Side-chain replacements in a minibinder against Cas2

The target is the CRISPR-associated endoribonuclease Cas2 from Ectothiorhodospiraceae. The site considered here is made mostly of beta strands and their neighbouring loops, and the binder is a 94-residue miniprotein.

Target sequence: MGERAIDHLVCYDIRKPARLRRVHRLMKEWGVPLQYSVFYCRLVPSARHQLAEALRREIDERVDDVRIYALQPQGEGTYQGPAPLPPGLVLPGLSLRPQFPEAD

Starting binder sequence: NVDPSKVKIEQFRDEDDPNVAGARVYVWDDDDERYVLVRSVRYEADEDYEPYYILGFTARDDDGELHALVIFTPKKKGSDDARNPRPVTVLLRL

The two are predicted to dock like this:
């Protein structure tokens, strides 16, 4: 059996516009944008390591912030604001829905 | 250990202060058969910004403890899009 793929969110705050554009371009090859600086990535452990190294080469660790979160399988998320995905686009391990008002 | 299917994250925007948003995290109480508020977080955007996107997820850490992950992404006031977005992530242990 192959490596286990785990769903991740990659979030970043890059201080320099040129670096931000390069990081964004890099991330588009690794995952699906939920927001300009928030990506969903399905990664096996070796790929996660490669991504982390690629990000380290692009950022200035003294001022930039990058965080990678592992999601549980069949993760569910909610959002408030513009829909993060185009209509009809379905992610393999993450379900996103607009937030519903609480009844009470 | 909390079952992720029993967690509800309610994102909100403050009615009086457009710079303030937040999230309330509820867990279903099997005994009382209702959702109980267990965590909350309040986010205030910097002066030139306002809250724009709010994402909520559940995730487990290496020890298997469930967290609510809430991501606030502000937008600069007067702009259609944030060219330098600065998401703020909050982990709330459940």
């Amino acid at each position: 059996m192959g490596e286990r793929a785990i769903d991740h969110l990659v979030c970043y705050d890059i201080r320099k516009p040129a670096r931000l554009r390069r990081v964004h371009r890099l991330m588009k090859e690794w995952g699906v944008p939920l927001q300009y600086s928030v990506f969903y990535c399905r990664l096996v452990p070796s790929a996660r390591h490669q991504l982390a190294e690629a990000l380290r080469r692009e950022i200035d660790e003294r001022v930039d912030d990058v965080r990678i979160y592992a999601l549980q399988p069949q993760g569910e998320g909610t959002y408030q604001g513009p829909a993060p995905l185009p209509p009809g686009l379905v992610l393999p391990g993450l379900s996103l829905r607009p937030q519903f008002p609480e009844a009470d | 250990n909390v079952d992720p299917s029993k967690v509800k994250i309610e994102q909100f925007r403050d009615e009086d202060d457009p710079n303030v948003a937040g999230a309330r995290v509820y867990v279903w109480d099997d005994d009382d058969e209702r959702y109980v508020l267990v965590r909350s977080v309040r986010y205030e955007a910097d002066e030139d910004y306002e809250p724009y996107y709010i994402l909520g997820f559940t995730a487990r850490d290496d020890d298997g403890e469930l967290h609510a992950l809430v991501i606030f992404t502000p937008k600069k006031k007067g702009s259609d899009d944030a060219r330098n977005p600065r998401p703020v992530t909050v982990l709330l242990r459940l």

Every effect described rests on a computed assessment of a predicted interface, so neither structures nor outcomes are measured. Each variant is made from the best design so far, called the incumbent, and compared with it.

Problem: Could you let me know whether L69S tends to improve or spoil binding to the target?

Solution: It is predicted to spoil it, so the starting design stays. Leu69, in the binder's fifth strand, rests against target Tyr69. With serine, the binder cannot be placed reliably on the target. A small polar side chain probably covers the aromatic ring less well.

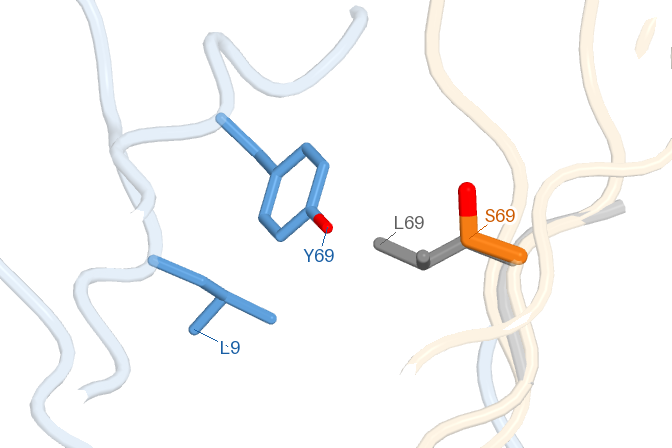
L69S beside target Leu9 and Tyr69, with the old side chain gray, the new one orange and target residues blue. The close-ups each come from a single predicted structure, whose polar contacts are dashed; the text goes by what most predictions agree on, which may be fewer bonds.

Problem: Would the binder bind better or worse after Y53E, P85R and T89L?

Solution: Worse, by the prediction. In the incumbent, binder Tyr53 lies against target Gln35, Gly81 and Pro82, binder Pro85 meets target Tyr36, and binder Thr89 hydrogen bonds to target Arg67 and Tyr69. The variant gives up two packing rings and the threonine hydroxyl, and its position is uncertain. No single replacement can be blamed.

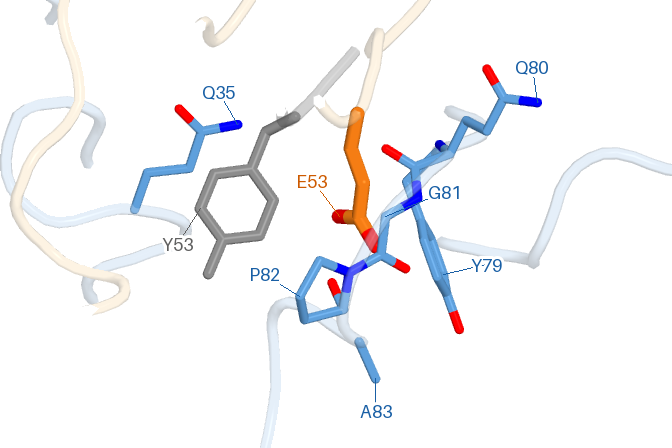
Y53E laid onto the earlier design's pose, near target Gln35, Gly81 and Pro82.

Problem: How would you rate N84A as a change to binding?

Solution: Most likely neutral, as modelled, and it is not kept. Binder Asn84, in a loop, leans on target Leu20, whereas alanine only grazes target Leu20 and Tyr36. Binder Gln11 and Arg13 gain hydrogen bonds to target Gln80, so the weakened contact may be either unimportant or offset.

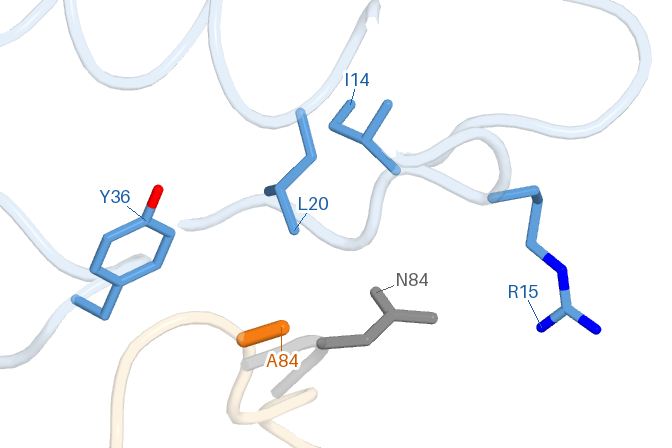
N84A with target Ile14, Arg15, Leu20 and Tyr36.

Problem: Could I trouble you to assess whether E10Q makes this a better or a worse binder?

Solution: Neither; predicted binding stays comparable, and the incumbent remains. Glu10, in the binder's first strand, sits close to the similarly charged target Glu102. Glutamine removes that pairing and hydrogen bonds to target Asp104. Both partners lie at the end of the target chain, where contacts may count for little.

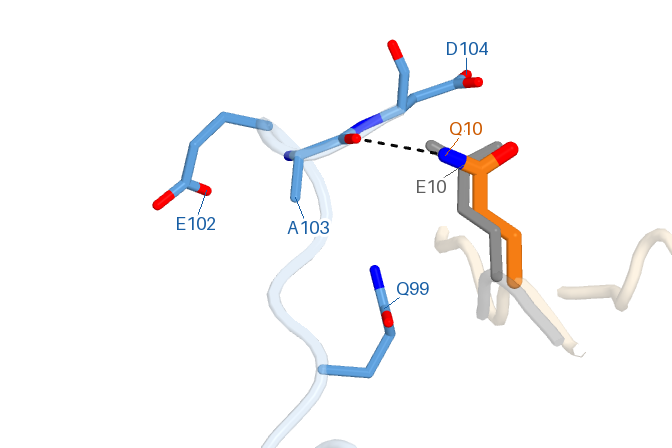
E10Q with target Gln99, Glu102 and Asp104.

Problem: Is binding to the target worse or better with A59V?

Solution: Better, as computed, and this variant becomes the incumbent. Ala59, in the binder's fourth strand, scarcely reaches target Ala70, Leu71 and Gln72. Valine is larger, suits a strand, and settles against target Tyr69. That nonpolar contact seems to outweigh the losses at binder Thr89, which gives up its hydrogen bond to target Arg67 and its packing against target Tyr69.

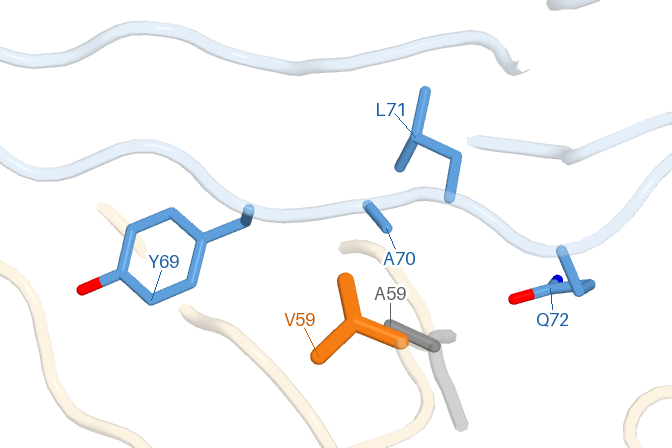
A59V with target Tyr69, Ala70, Leu71 and Gln72.

Problem: Compare the G56D variant with the incumbent: which binds more tightly?

Solution: The incumbent does, by a wide predicted margin. Binder Gly56, in the fourth strand, pairs its backbone with that of target Thr78. Aspartate leaves no dependable arrangement of the complex, perhaps because it forces bulk and charge between closely approaching strands.

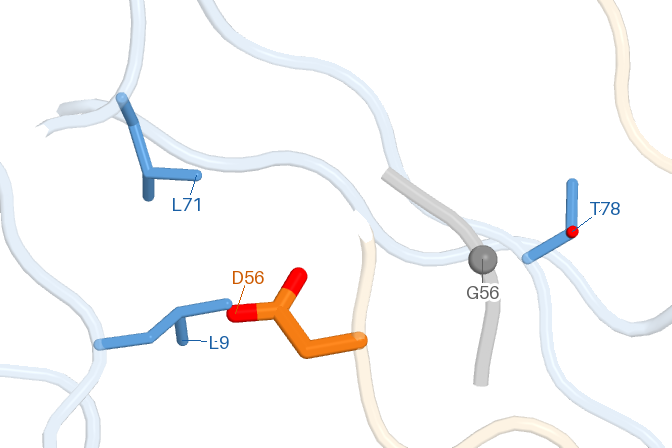
G56D laid onto the earlier design's pose, near target Leu9, Leu71 and Thr78.

Problem: Would you tell me whether Q11N, L69K and R83I together tend to improve or spoil binding?

Solution: They are predicted to spoil it badly. Binder Gln11 hydrogen bonds to target Thr78, while binder Leu69 and Arg83 rest on target Tyr69 and Tyr36, respectively. The variant cannot be positioned with confidence. Harm from losing the leucine would agree with L69S, but the other replacements may contribute.

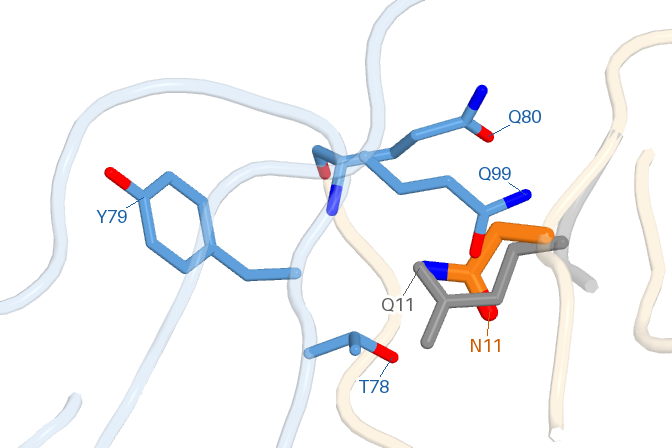
Q11N laid onto the earlier design's pose, near target Thr78, Tyr79, Gln80 and Gln99.

Problem: Would the binder bind better or worse after F57Y, I71T and A82R?

Solution: Far worse, judging by the prediction. Binder Phe57 nestles among target Leu9, Gly77, Leu94 and Leu96, binder Ile71 touches target Val38, and binder Ala82 just brushes target Tyr36. No convincing placement emerges for the variant. Bringing hydroxyl groups into two greasy contacts is a plausible cause, though neither is tested alone.

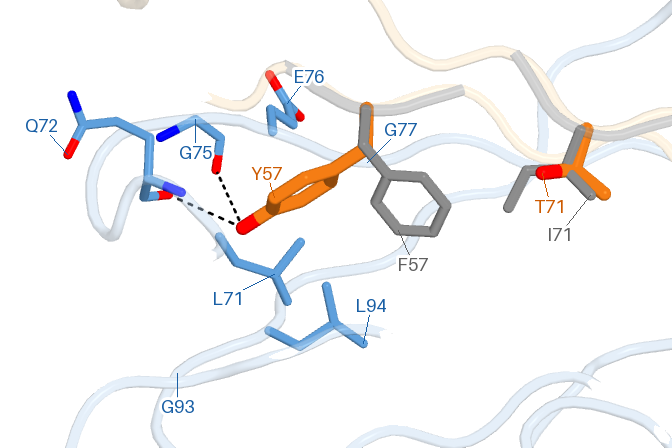
F57Y and I71T with target Leu71, Gln72, Gly77 and Leu94.

Problem: How does G56N rate as a change to binding?

Solution: Most likely harmful, as modelled, so glycine stays. Binder Asn56 keeps the backbone pairing with target Thr78 and adds a hydrogen bond and packing there. These contacts do not explain the decline. Taken with G56D, it suggests that a side chain is awkward here, and a charged one more so.

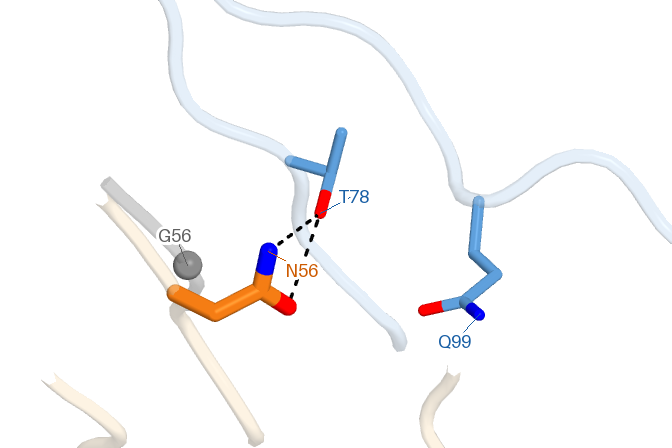
G56N with target Thr78 and Gln99.

Problem: Could you assess whether I9K, Y53H and L69P make this a better or a worse binder?

Solution: A worse binder is predicted. Binder Lys9 gains a backbone hydrogen bond to target Gln99, and binder Pro69 still meets target Tyr69. Binder His53 stays against target Gly81 and Pro82 but lacks the tyrosine's contact with target Gln35, and binder Gln11 loses its bond to the backbone of target Thr78. Proline generally fits strands poorly, but its share cannot be separated.

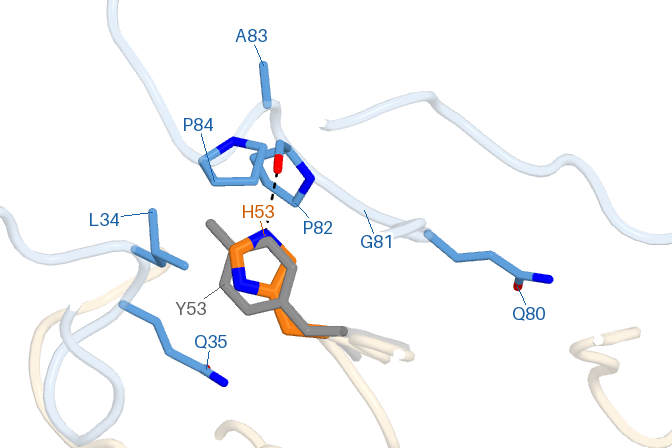
Y53H with target Gln35, Gly81 and Pro82.

Problem: Is binding worse or better with T58L?

Solution: Much better, as computed, and the variant takes over as incumbent. Binder Thr58, in the fourth strand, only skims target Leu71, Gln72 and Glu76. Leucine lies against target Gln72, and their backbones hydrogen bond. Binder Val59 now also reaches target Leu71, and binder Arg60 pairs its backbone with target Ala70. The benefit probably comes from lengthening the pairing between the two chains.

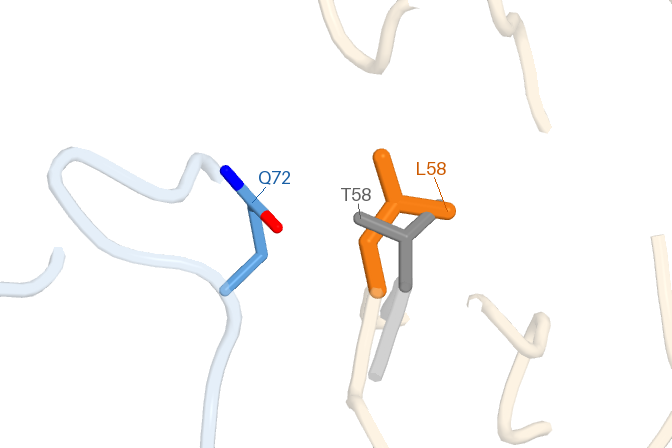
T58L with target Gln72.

Problem: Compare the variant carrying I9V, F12D and L69Y with the incumbent: which binds more tightly?

Solution: The incumbent is expected to, by far. Binder Ile9 and Phe12 have only glancing contacts, while binder Leu69 sits on target Tyr69. The variant has no trustworthy placement. A bulkier residue at binder position 69 may crowd the interface, or the new aspartate may unsettle the first strand.

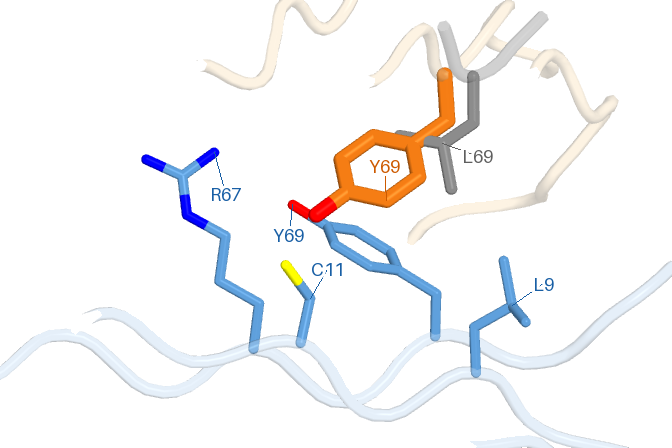
L69Y with target Leu9, Cys11, Arg67 and Tyr69.

Problem: May I ask whether R24K tends to improve or spoil binding?

Solution: It seems to do neither in the prediction, and arginine stays. This position in the binder's second strand has no consistent contact with the target before or after, and the positive charge is preserved.

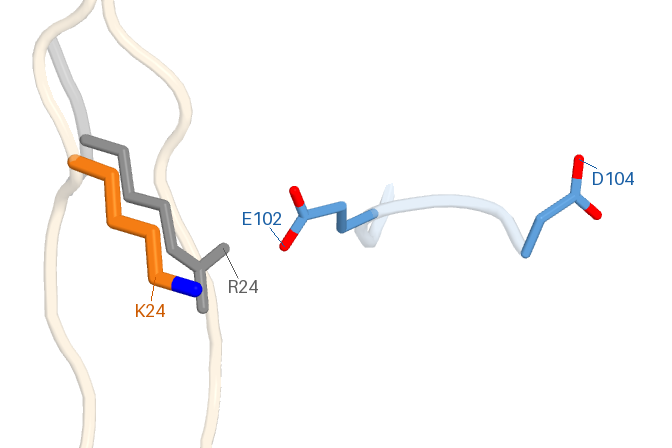
R24K with target Glu102 and Asp104.

Problem: Would the binder bind better or worse after I9R?

Solution: Worse, going by the model. Binder Ile9 hardly reaches target Thr78 and Gln99, whereas Arg9 hydrogen bonds to both, using its backbone for the latter. However, binder Gln11 loses its bond to the backbone of target Thr78, and binder Leu58 loses its backbone pairing with target Gln72. The new bonds appear to cost more useful ones.

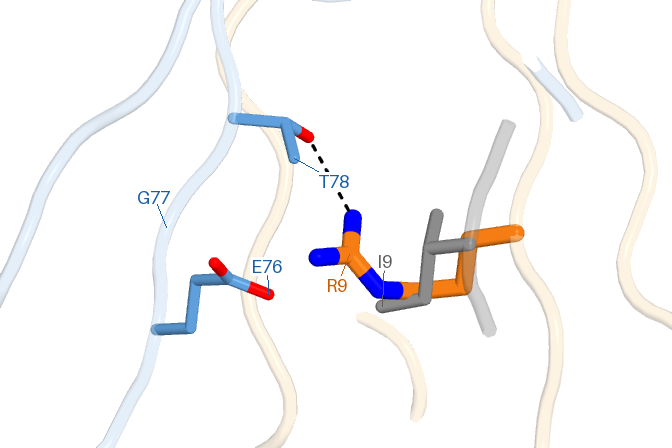
I9R with target Glu76, Gly77 and Thr78.

Problem: How would you rate F57L as a change to binding?

Solution: Most likely very harmful, as computed. In the incumbent, binder Phe57 touches target Leu9, Leu34, Leu71, Gly77, Leu94 and Leu96. Leucine reaches only Leu9 and Leu71 of these, and nearby binder Ile54 and Leu55 lose packing against target Gln80 and Tyr79. Being hydrophobic is apparently not enough, since this pocket seems to need the breadth of the ring.

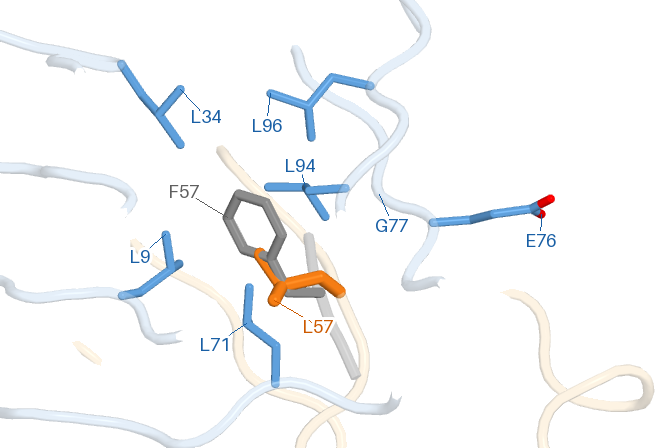
F57L among target Leu9, Leu34, Leu71, Leu94 and Leu96.

Problem: Could I trouble you to judge whether L58H makes a better or a worse binder?

Solution: A much worse binder is predicted. Histidine loses the leucine's packing and backbone bond with target Gln72. Binder Val59 no longer presses on target Ala70 and Leu71, and binder Arg60 loses its backbone bond to target Ala70. This largely undoes T58L, suggesting that leucine seats this stretch in a way that the more polar histidine and threonine do not.

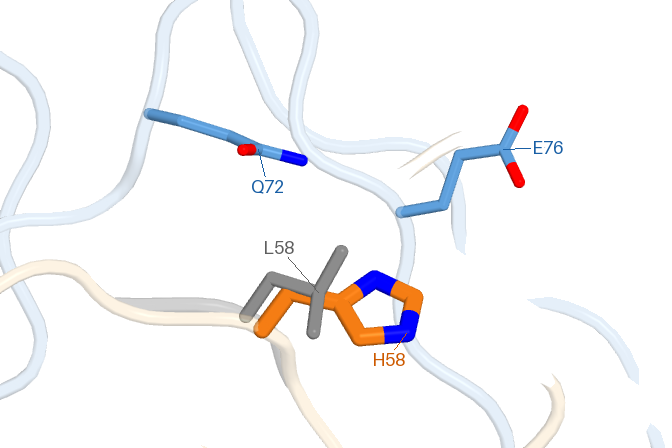
L58H with target Gln72 and Glu76.

Problem: Is binding worse or better with R60I?

Solution: Neither; predicted binding is about unchanged, and the incumbent holds. Isoleucine trades binder Arg60's hydrogen bond to target Gln72 for packing against it. The backbone bond to target Ala70 survives, and may matter more than the side chain.

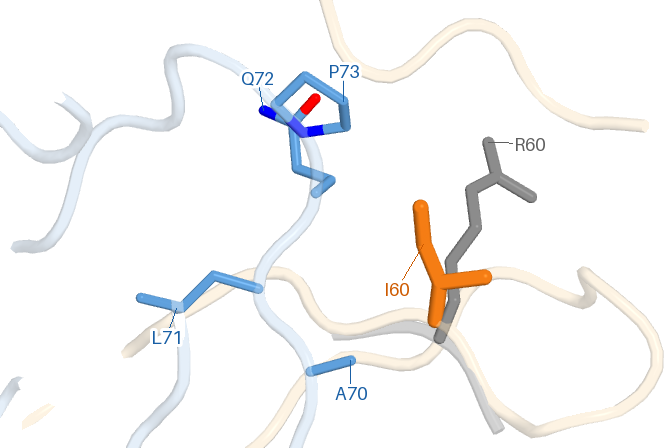
R60I with target Ala70, Leu71, Gln72 and Pro73.

Problem: Compare the variant carrying Q11V, F12Q and R60H with the incumbent: which binds more tightly?

Solution: The variant is predicted to, and it becomes the incumbent. Binder Val11 gives up the glutamine's hydrogen bonds and lies against target Thr78, Tyr79 and Gln99. Binder Gln12, like the phenylalanine before it, only grazes target Gln80. Binder His60 keeps the bonds to target Ala70 and Gln72 and adds packing on the latter. Binder Ile9 now meets target Thr78, and binder Arg13 gains a backbone bond to target Gln80. Closer packing may explain the gain, but the credit belongs to the replacements as a group.

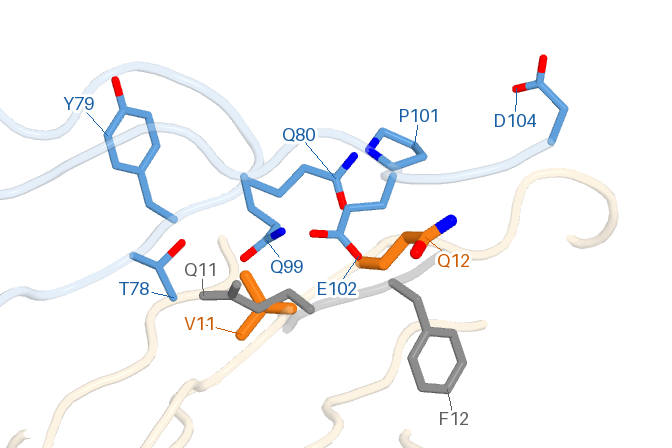
Q11V and F12Q with target Thr78, Tyr79, Gln80 and Gln99.

This last variant is the best overall. It carries Q11V, F12Q, T58L, A59V and R60H, has a confidently modelled interface, and is predicted to bind far better than the start.

Final binder sequence: NVDPSKVKIEVQRDEDDPNVAGARVYVWDDDDERYVLVRSVRYEADEDYEPYYILGFLVHDDDGELHALVIFTPKKKGSDDARNPRPVTVLLRL

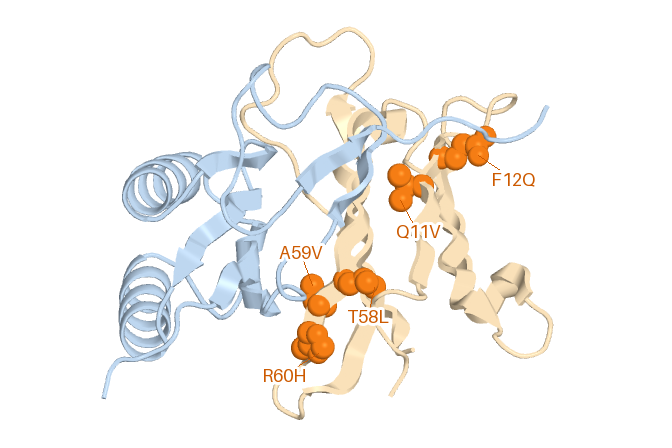
The whole final complex, with the target pale blue, the binder pale orange and the side chains that differ from the start as orange spheres.

For this target, the predictions favor a binder strand that pairs its backbone along the site, with binder positions 54, 56, 58 and 60 bonding to target Gln80, Thr78, Gln72 and Ala70, respectively. Along that binder strand they prefer glycine at 56, phenylalanine at 57 to fill the leucine-lined pocket, leucine at 58 and valine at 59. Position 60 is more permissive, keeping its backbone bond as arginine, isoleucine or histidine.

Around this core, the predictions favor keeping binder Leu69 against target Tyr69, although only serine is tried there alone. The best design also sets binder Val11 against target Tyr79, binder Tyr53 against target Gln35 and Pro82, and binder Ile71 against target Val38, and it has a salt bridge from binder Arg86 to target Asp13. The separate worth of these contacts is untested.

On the binder, the predictions argue against aspartate or asparagine at 56, shrinking the ring at 57 to leucine, threonine or histidine at 58, serine at 69 and arginine at 9. They favor snug nonpolar packing and intact backbone pairing over simply adding hydrogen bonds.